Scientist: The target is tRNA (cytosine34-2'-O)-methyltransferase from Bastillevirus: MAGRDEIKNLTWQEAKEYMRRGKIVRHDSWSGYQNLWIMTGSEIAKQFSWGFGEMVGEPYIQDTYVYQDKKNRIHFGKKPPKSLRKDNDWIVCGTWTDKR

The starting nanobody, numbered sequentially along its chain, is: QVQLVESGGGLVQAGGSLRLSCAASGRISDDWIMGWFRQAPGKERESVAAIFLALGITHYADSVKGRFTISRDNSKNTVYLQMNSLKPEDTAVYYCAARRLFGGPPKGEFPYWGQGTQVTVSS

All structures and binding changes here are computed predictions, not measurements.

Suppose L55N+G108Y were introduced into the binder. What would happen to its binding?

Colleague: It would probably weaken greatly. The binder's Leu55, in CDR2, rests against target Ile44, while its Gly108, in CDR3, grazes target Trp50 and Gly51. The mutant cannot be placed reliably on the target, so contacts can't say which change is responsible. The starting design remains the incumbent.

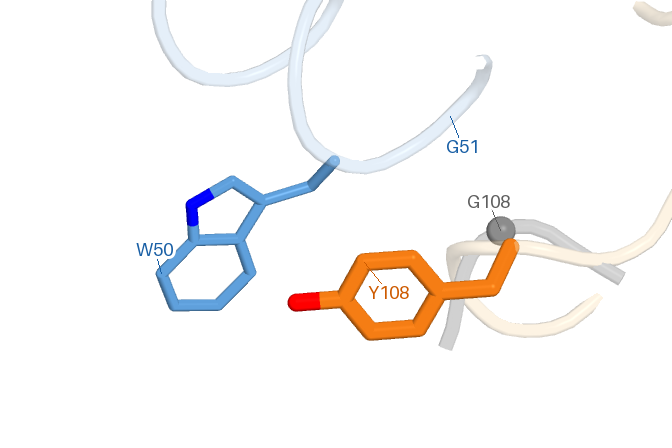
G108Y beside target Trp50 and Gly51, with the old residue gray, the new one orange and the target's residues blue. The close-ups each come from a single predicted structure, whose polar contacts are dashed; the description keeps to bonds found in a majority of the models.

Scientist: Is I57V a neutral change as far as binding goes?

Colleague: No, it's predicted to be beneficial, and becomes the incumbent. Either side chain at this CDR2 position meets target Phe48 and Ile61. Elsewhere, binder Arg99 gains hydrogen bonds to the target backbone at Phe48 and Trp50. Removing a methyl group may let the binder settle differently.

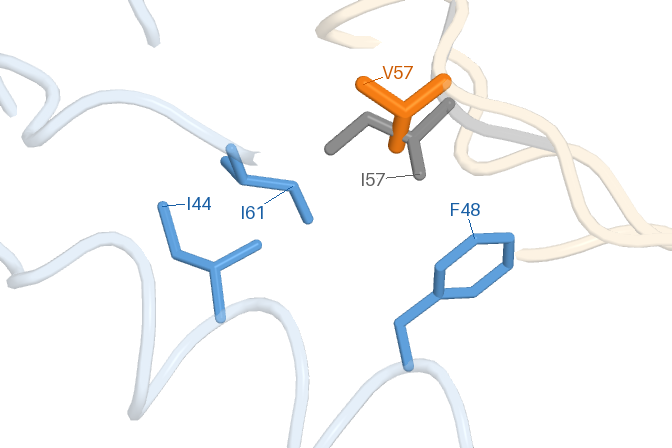
I57V near target Ile44, Phe48 and Ile61.

Scientist: Is F102V+K107R likely to make the binder stickier?

Colleague: No, it's expected to be less sticky. In CDR3, Phe102 covers target Met39 and Phe76, whereas valine reaches only Met39. Binder Lys107 lies against target Trp50, which arginine merely brushes. Binder Arg99's backbone bonds disappear too. Either change could be responsible, and neither is kept.

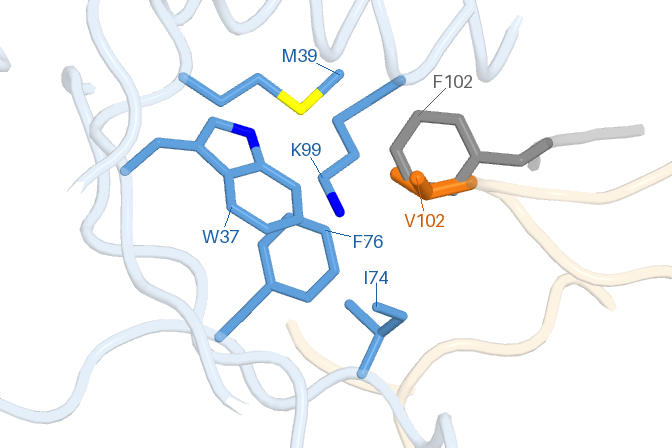
F102V among target Trp37, Met39, Ile74, Phe76 and Lys99.

Scientist: Judge the T58I mutant: does binding drop?

Colleague: Yes, predicted binding drops, so threonine stays. This CDR2 residue skims target Phe48, and isoleucine adds only a glancing contact with target Pro59. Binder Arg99 loses its bonds to target Phe48 and Trp50, hinting at an indirect effect.

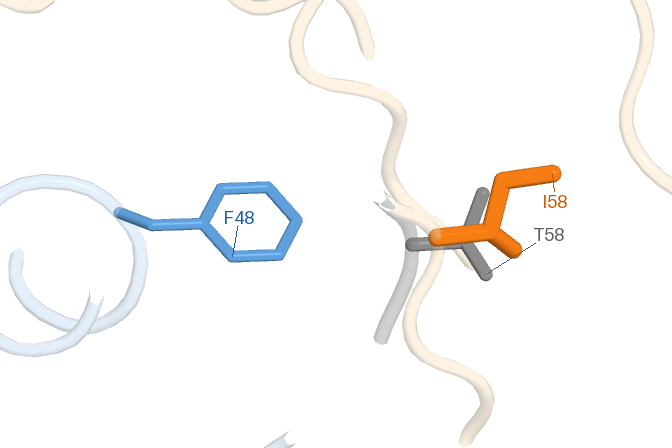
T58I beside target Phe48.

Scientist: What would happen if F110Y were introduced?

Colleague: Probably little change in binding, so the incumbent stands. Phe110 in CDR3 sits against target Gly51 and Phe52, which tyrosine hardly reaches. Binder Ile33 leaves target Phe52, and Arg99's bonds to the target vanish again. The contacts don't explain why these losses are tolerated here.

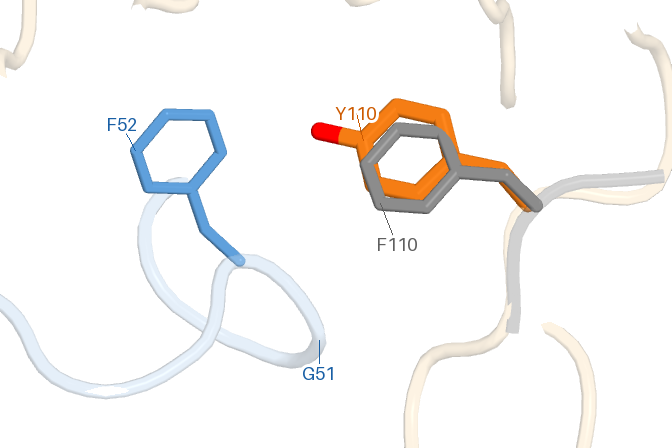
F110Y beside target Gly51 and Phe52.

Scientist: Is I33V+L101F neutral for binding?

Colleague: No, it's modelled as beneficial, and both changes join the incumbent. Val33 in CDR1 preserves isoleucine's contacts with target Phe48 and Phe52. Phe101 in CDR3 keeps leucine's contacts with target Met39, Gln47, Phe48 and Phe76, adding Ile44 and a backbone hydrogen bond to Gln47. The ring plausibly fills this largely hydrophobic patch better, though the two contributions can't be separated.

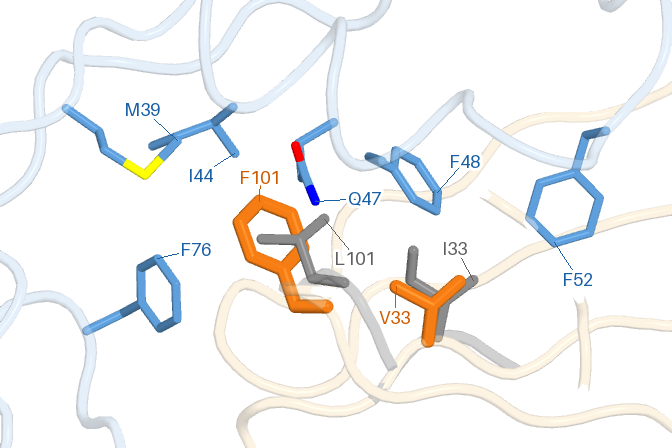
L101F and I33V with target Met39, Ile44, Gln47, Phe48, Phe52 and Phe76.

Scientist: Is F101Y likely to make it stickier?

Colleague: No, it's predicted to be far less sticky, so phenylalanine stays. Tyrosine touches the same neighbours but trades the hydrogen bond with target Gln47 for bonds to the backbone of Glu43 and Ile44. Binder Val33 also loses target Phe52. Burying a hydroxyl here may cost more than those bonds repay.

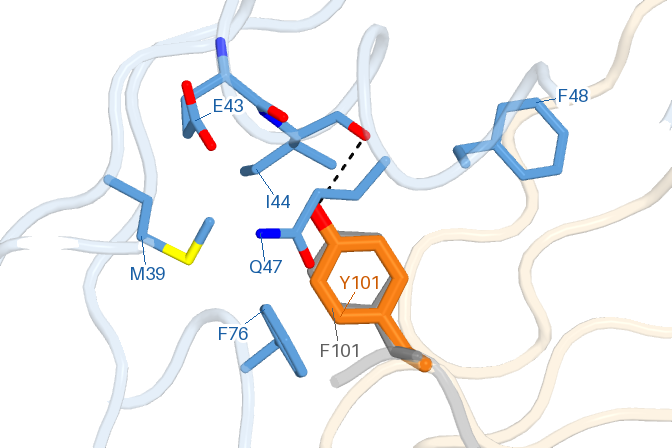
F101Y among target Met39, Glu43, Ile44, Gln47, Phe48 and Phe76.

Scientist: Judge R99F: does binding drop?

Colleague: Yes, computed binding drops, and arginine is retained. From CDR3, Arg99 hydrogen-bonds to the target backbone at Gln47, Phe48 and Trp50 while leaning on Trp50. Phenylalanine touches target Trp50 and Phe52, but its ring cannot donate those bonds, which probably matters. Binder His59 and Lys107 also lose target Gly57 and Trp50, respectively.

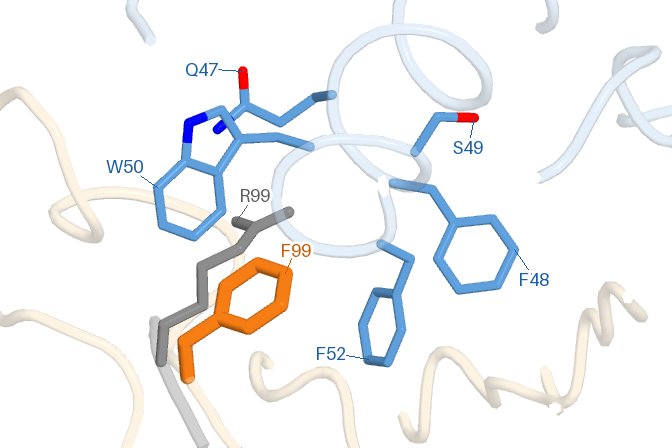
R99F near target Gln47, Phe48, Ser49, Trp50 and Phe52.

Scientist: Suppose the binder carried V33Y+F102V. How would it bind?

Colleague: Much more weakly, by prediction, so both are discarded. In the incumbent, Val33 meets target Phe48 and Phe52, and binder Phe102 meets target Met39, Ile74 and Phe76. No dependable arrangement emerges for the mutant, so crowding at one site and a gap at the other are only guesses.

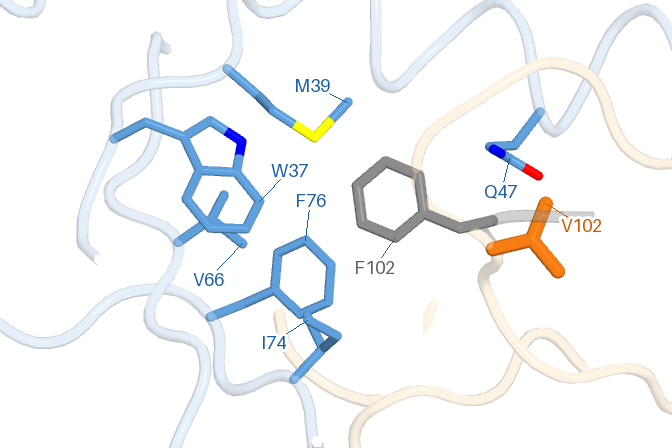
F102V among target Trp37, Met39, Gln47, Val66, Ile74 and Phe76.

Scientist: Is D31S+F102L neutral?

Colleague: No, it's predicted to be detrimental, and the incumbent holds. Ser31 in CDR1 nestles against target Ile74 and Phe76, which aspartate only grazes. Binder Leu102 keeps target Met39 and Phe76 but exchanges Ile74 for Gln47. CDR2 also loses contacts with target Gly57 and Pro59. The missing ring may outweigh serine's closer fit, but neither change is isolated.

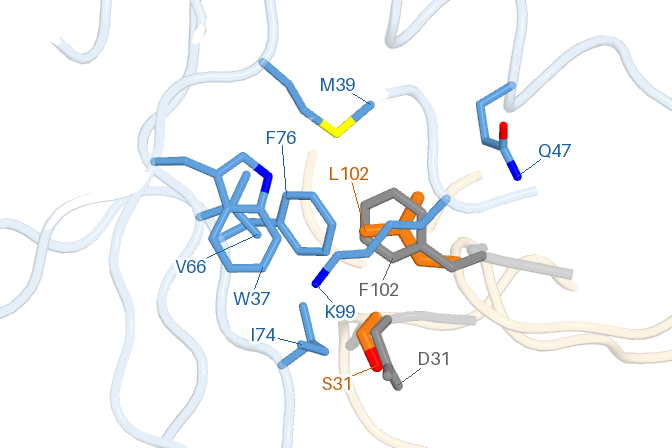
F102L and D31S with target residues including Met39, Gln47, Ile74 and Phe76.

Scientist: Would F52Y make the binder stickier?

Colleague: No, it's expected to be far less sticky and isn't kept. Both rings at this CDR2 position contact target Ile44, Phe48 and Phe76. Binder Leu55 gains target Phe76, while binder His59 loses target Pro59. These shifts don't explain so large a fall, though a hydroxyl may be poorly suited to such oily surroundings.

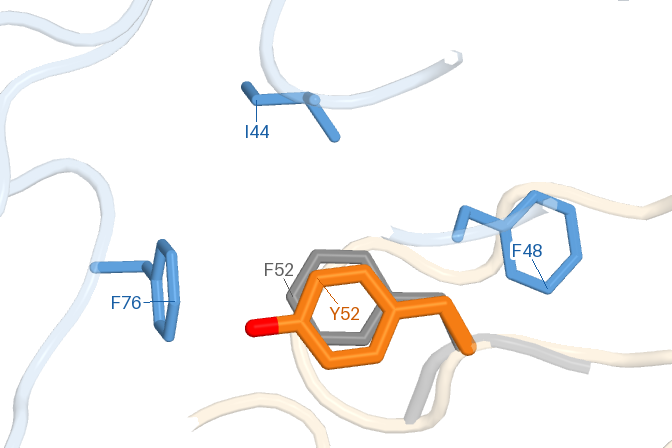
F52Y beside target Ile44, Phe48 and Phe76.

Scientist: Judge I28T+F52L: does binding drop?

Colleague: No, predicted binding climbs, making this the incumbent. Binder Ile28 has no consistent target contact, while threonine brushes target Arg73. Binder Leu52 keeps target Phe48 but gives up Ile44 and Phe76. Meanwhile, CDR1's Ser29 and Asp30 gain hydrogen bonds to the backbone of target Ile74, and its Asp31 settles onto target Phe76. Together, the changes may let CDR1 approach that strand.

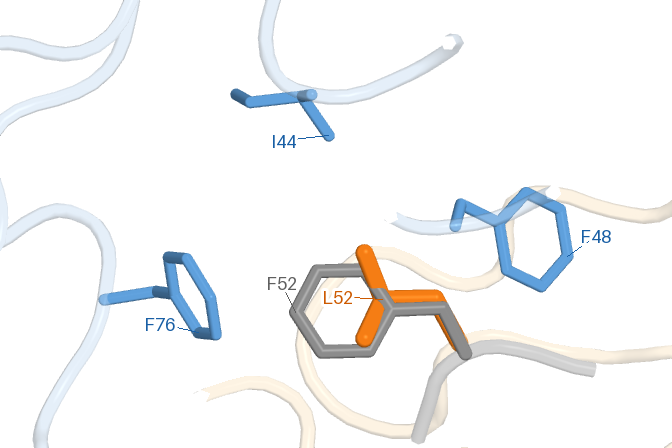
F52L beside target Ile44, Phe48 and Phe76.

Scientist: Suppose M34W+A50W were introduced. What would happen?

Colleague: Binding would probably weaken, so neither carries forward. At CDR1 position 34, tryptophan loses methionine's faint contact with target Phe52. At CDR2 position 50, alanine meets target Phe48 and Phe52, and tryptophan spans that whole stretch. Contacts with target Phe52 and Glu54 appear elsewhere, but CDR1 loses its new hold on target Ile74 and Phe76. The added bulk may lever it away.

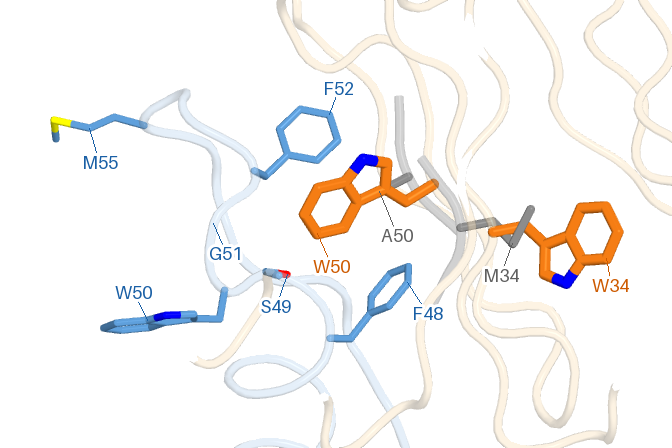
A50W and M34W with target Phe48 through Phe52, and Met55.

Scientist: Is A50Y+F102W neutral for binding?

Colleague: No, it's computed to be highly detrimental, leaving the incumbent in place. Binder Tyr50 reaches the same target residues as alanine. Binder Trp102 retains target Met39 and Ile74 but loses Trp37, Val66, Phe76 and Lys99. The binder shifts, shedding contacts with target Phe52 and Met55 and the backbone bond between its Tyr60 and target Val56. One or both replacements may be too large.

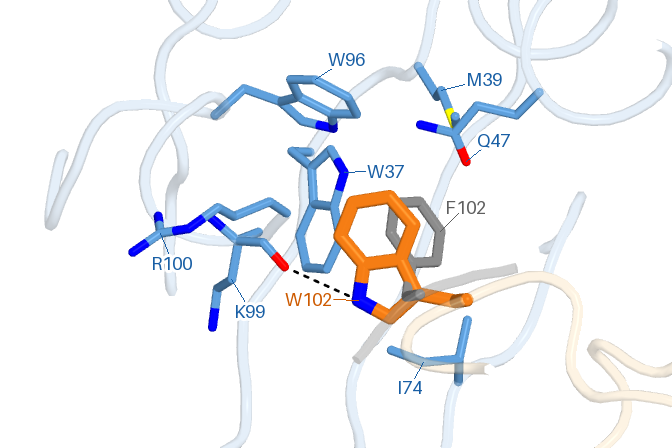
F102W with target residues including Trp37, Met39, Ile74 and Lys99.

Scientist: Is L52F+V57I likely to make it stickier?

Colleague: No, it's predicted to be less sticky, so neither reversal is kept. Phenylalanine regains target Ile44 and Phe76, and isoleucine matches valine's contacts with target Phe48 and Ile61. Yet CDR1's bonds to target Ile74 and its Asp31 contact with target Phe76 vanish, although binder Thr28 remains. That suggests smaller CDR2 side chains help CDR1 engage.

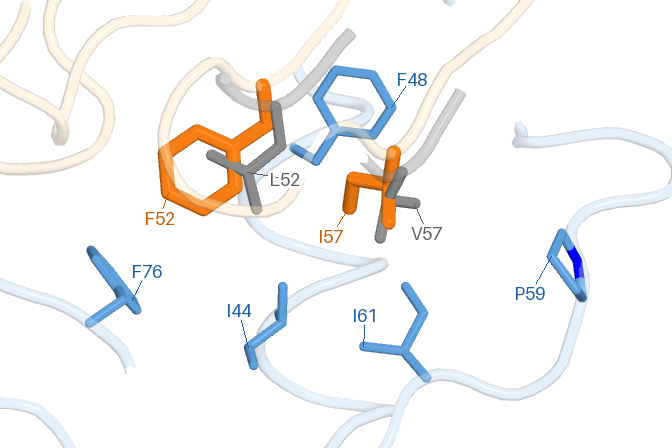
V57I and L52F with target Ile44, Phe48, Pro59, Ile61 and Phe76.

Scientist: Judge T28G+R99K: does binding drop?

Colleague: Yes, modelled binding drops steeply, and the incumbent stays. Glycine loses threonine's light touch on target Arg73. Lysine merely skims target Trp50 and makes none of arginine's backbone bonds. Contacts with target Phe52, Val56 and Lys99 go too. Positive charge alone seems not to replace arginine's branched hydrogen-bond donors, although glycine's flexibility may contribute.

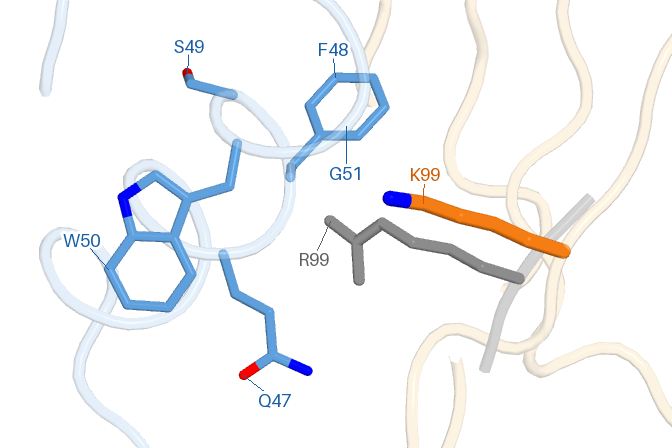
R99K near target Gln47 through Gly51.

Scientist: Which design comes out best?

Colleague: The one carrying I28T+I33V+F52L+I57V+L101F, predicted to bind far better than the start, with a confidently modelled interface: QVQLVESGGGLVQAGGSLRLSCAASGRTSDDWVMGWFRQAPGKERESVAAILLALGVTHYADSVKGRFTISRDNSKNTVYLQMNSLKPEDTAVYYCAARRFFGGPPKGEFPYWGQGTQVTVSS

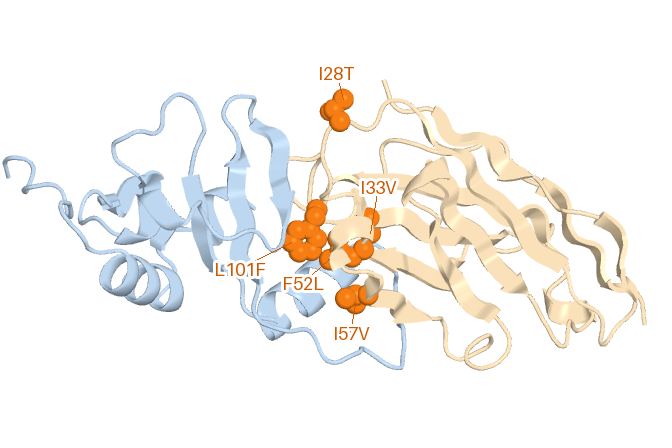
The final complex, with the target pale blue, the binder pale orange and side chains differing from the start as orange spheres.

Scientist: What does this target want from a binder?

Colleague: The predictions favor closely fitted hydrophobic side chains around target Phe48, Phe52 and Phe76, supported by hydrogen bonds to the target backbone. In the binder's CDR3, that means phenylalanines at 101 and 102 and arginine at 99. Elsewhere in the binder they favor compact nonpolar residues, namely Val33, Ala50, Leu52 and Val57, with Ser29 and Asp30 bonding to target Ile74. Several of these preferences rest on paired changes, so they are tentative.

They disfavor tyrosine at binder positions 52 and 101, isoleucine at 58 and replacing Arg99. Every mutant that replaces Phe102, or puts a large ring at 33 or 50, also fares worse. Touching more of the target at one position appears to help only if the other loops can stay seated.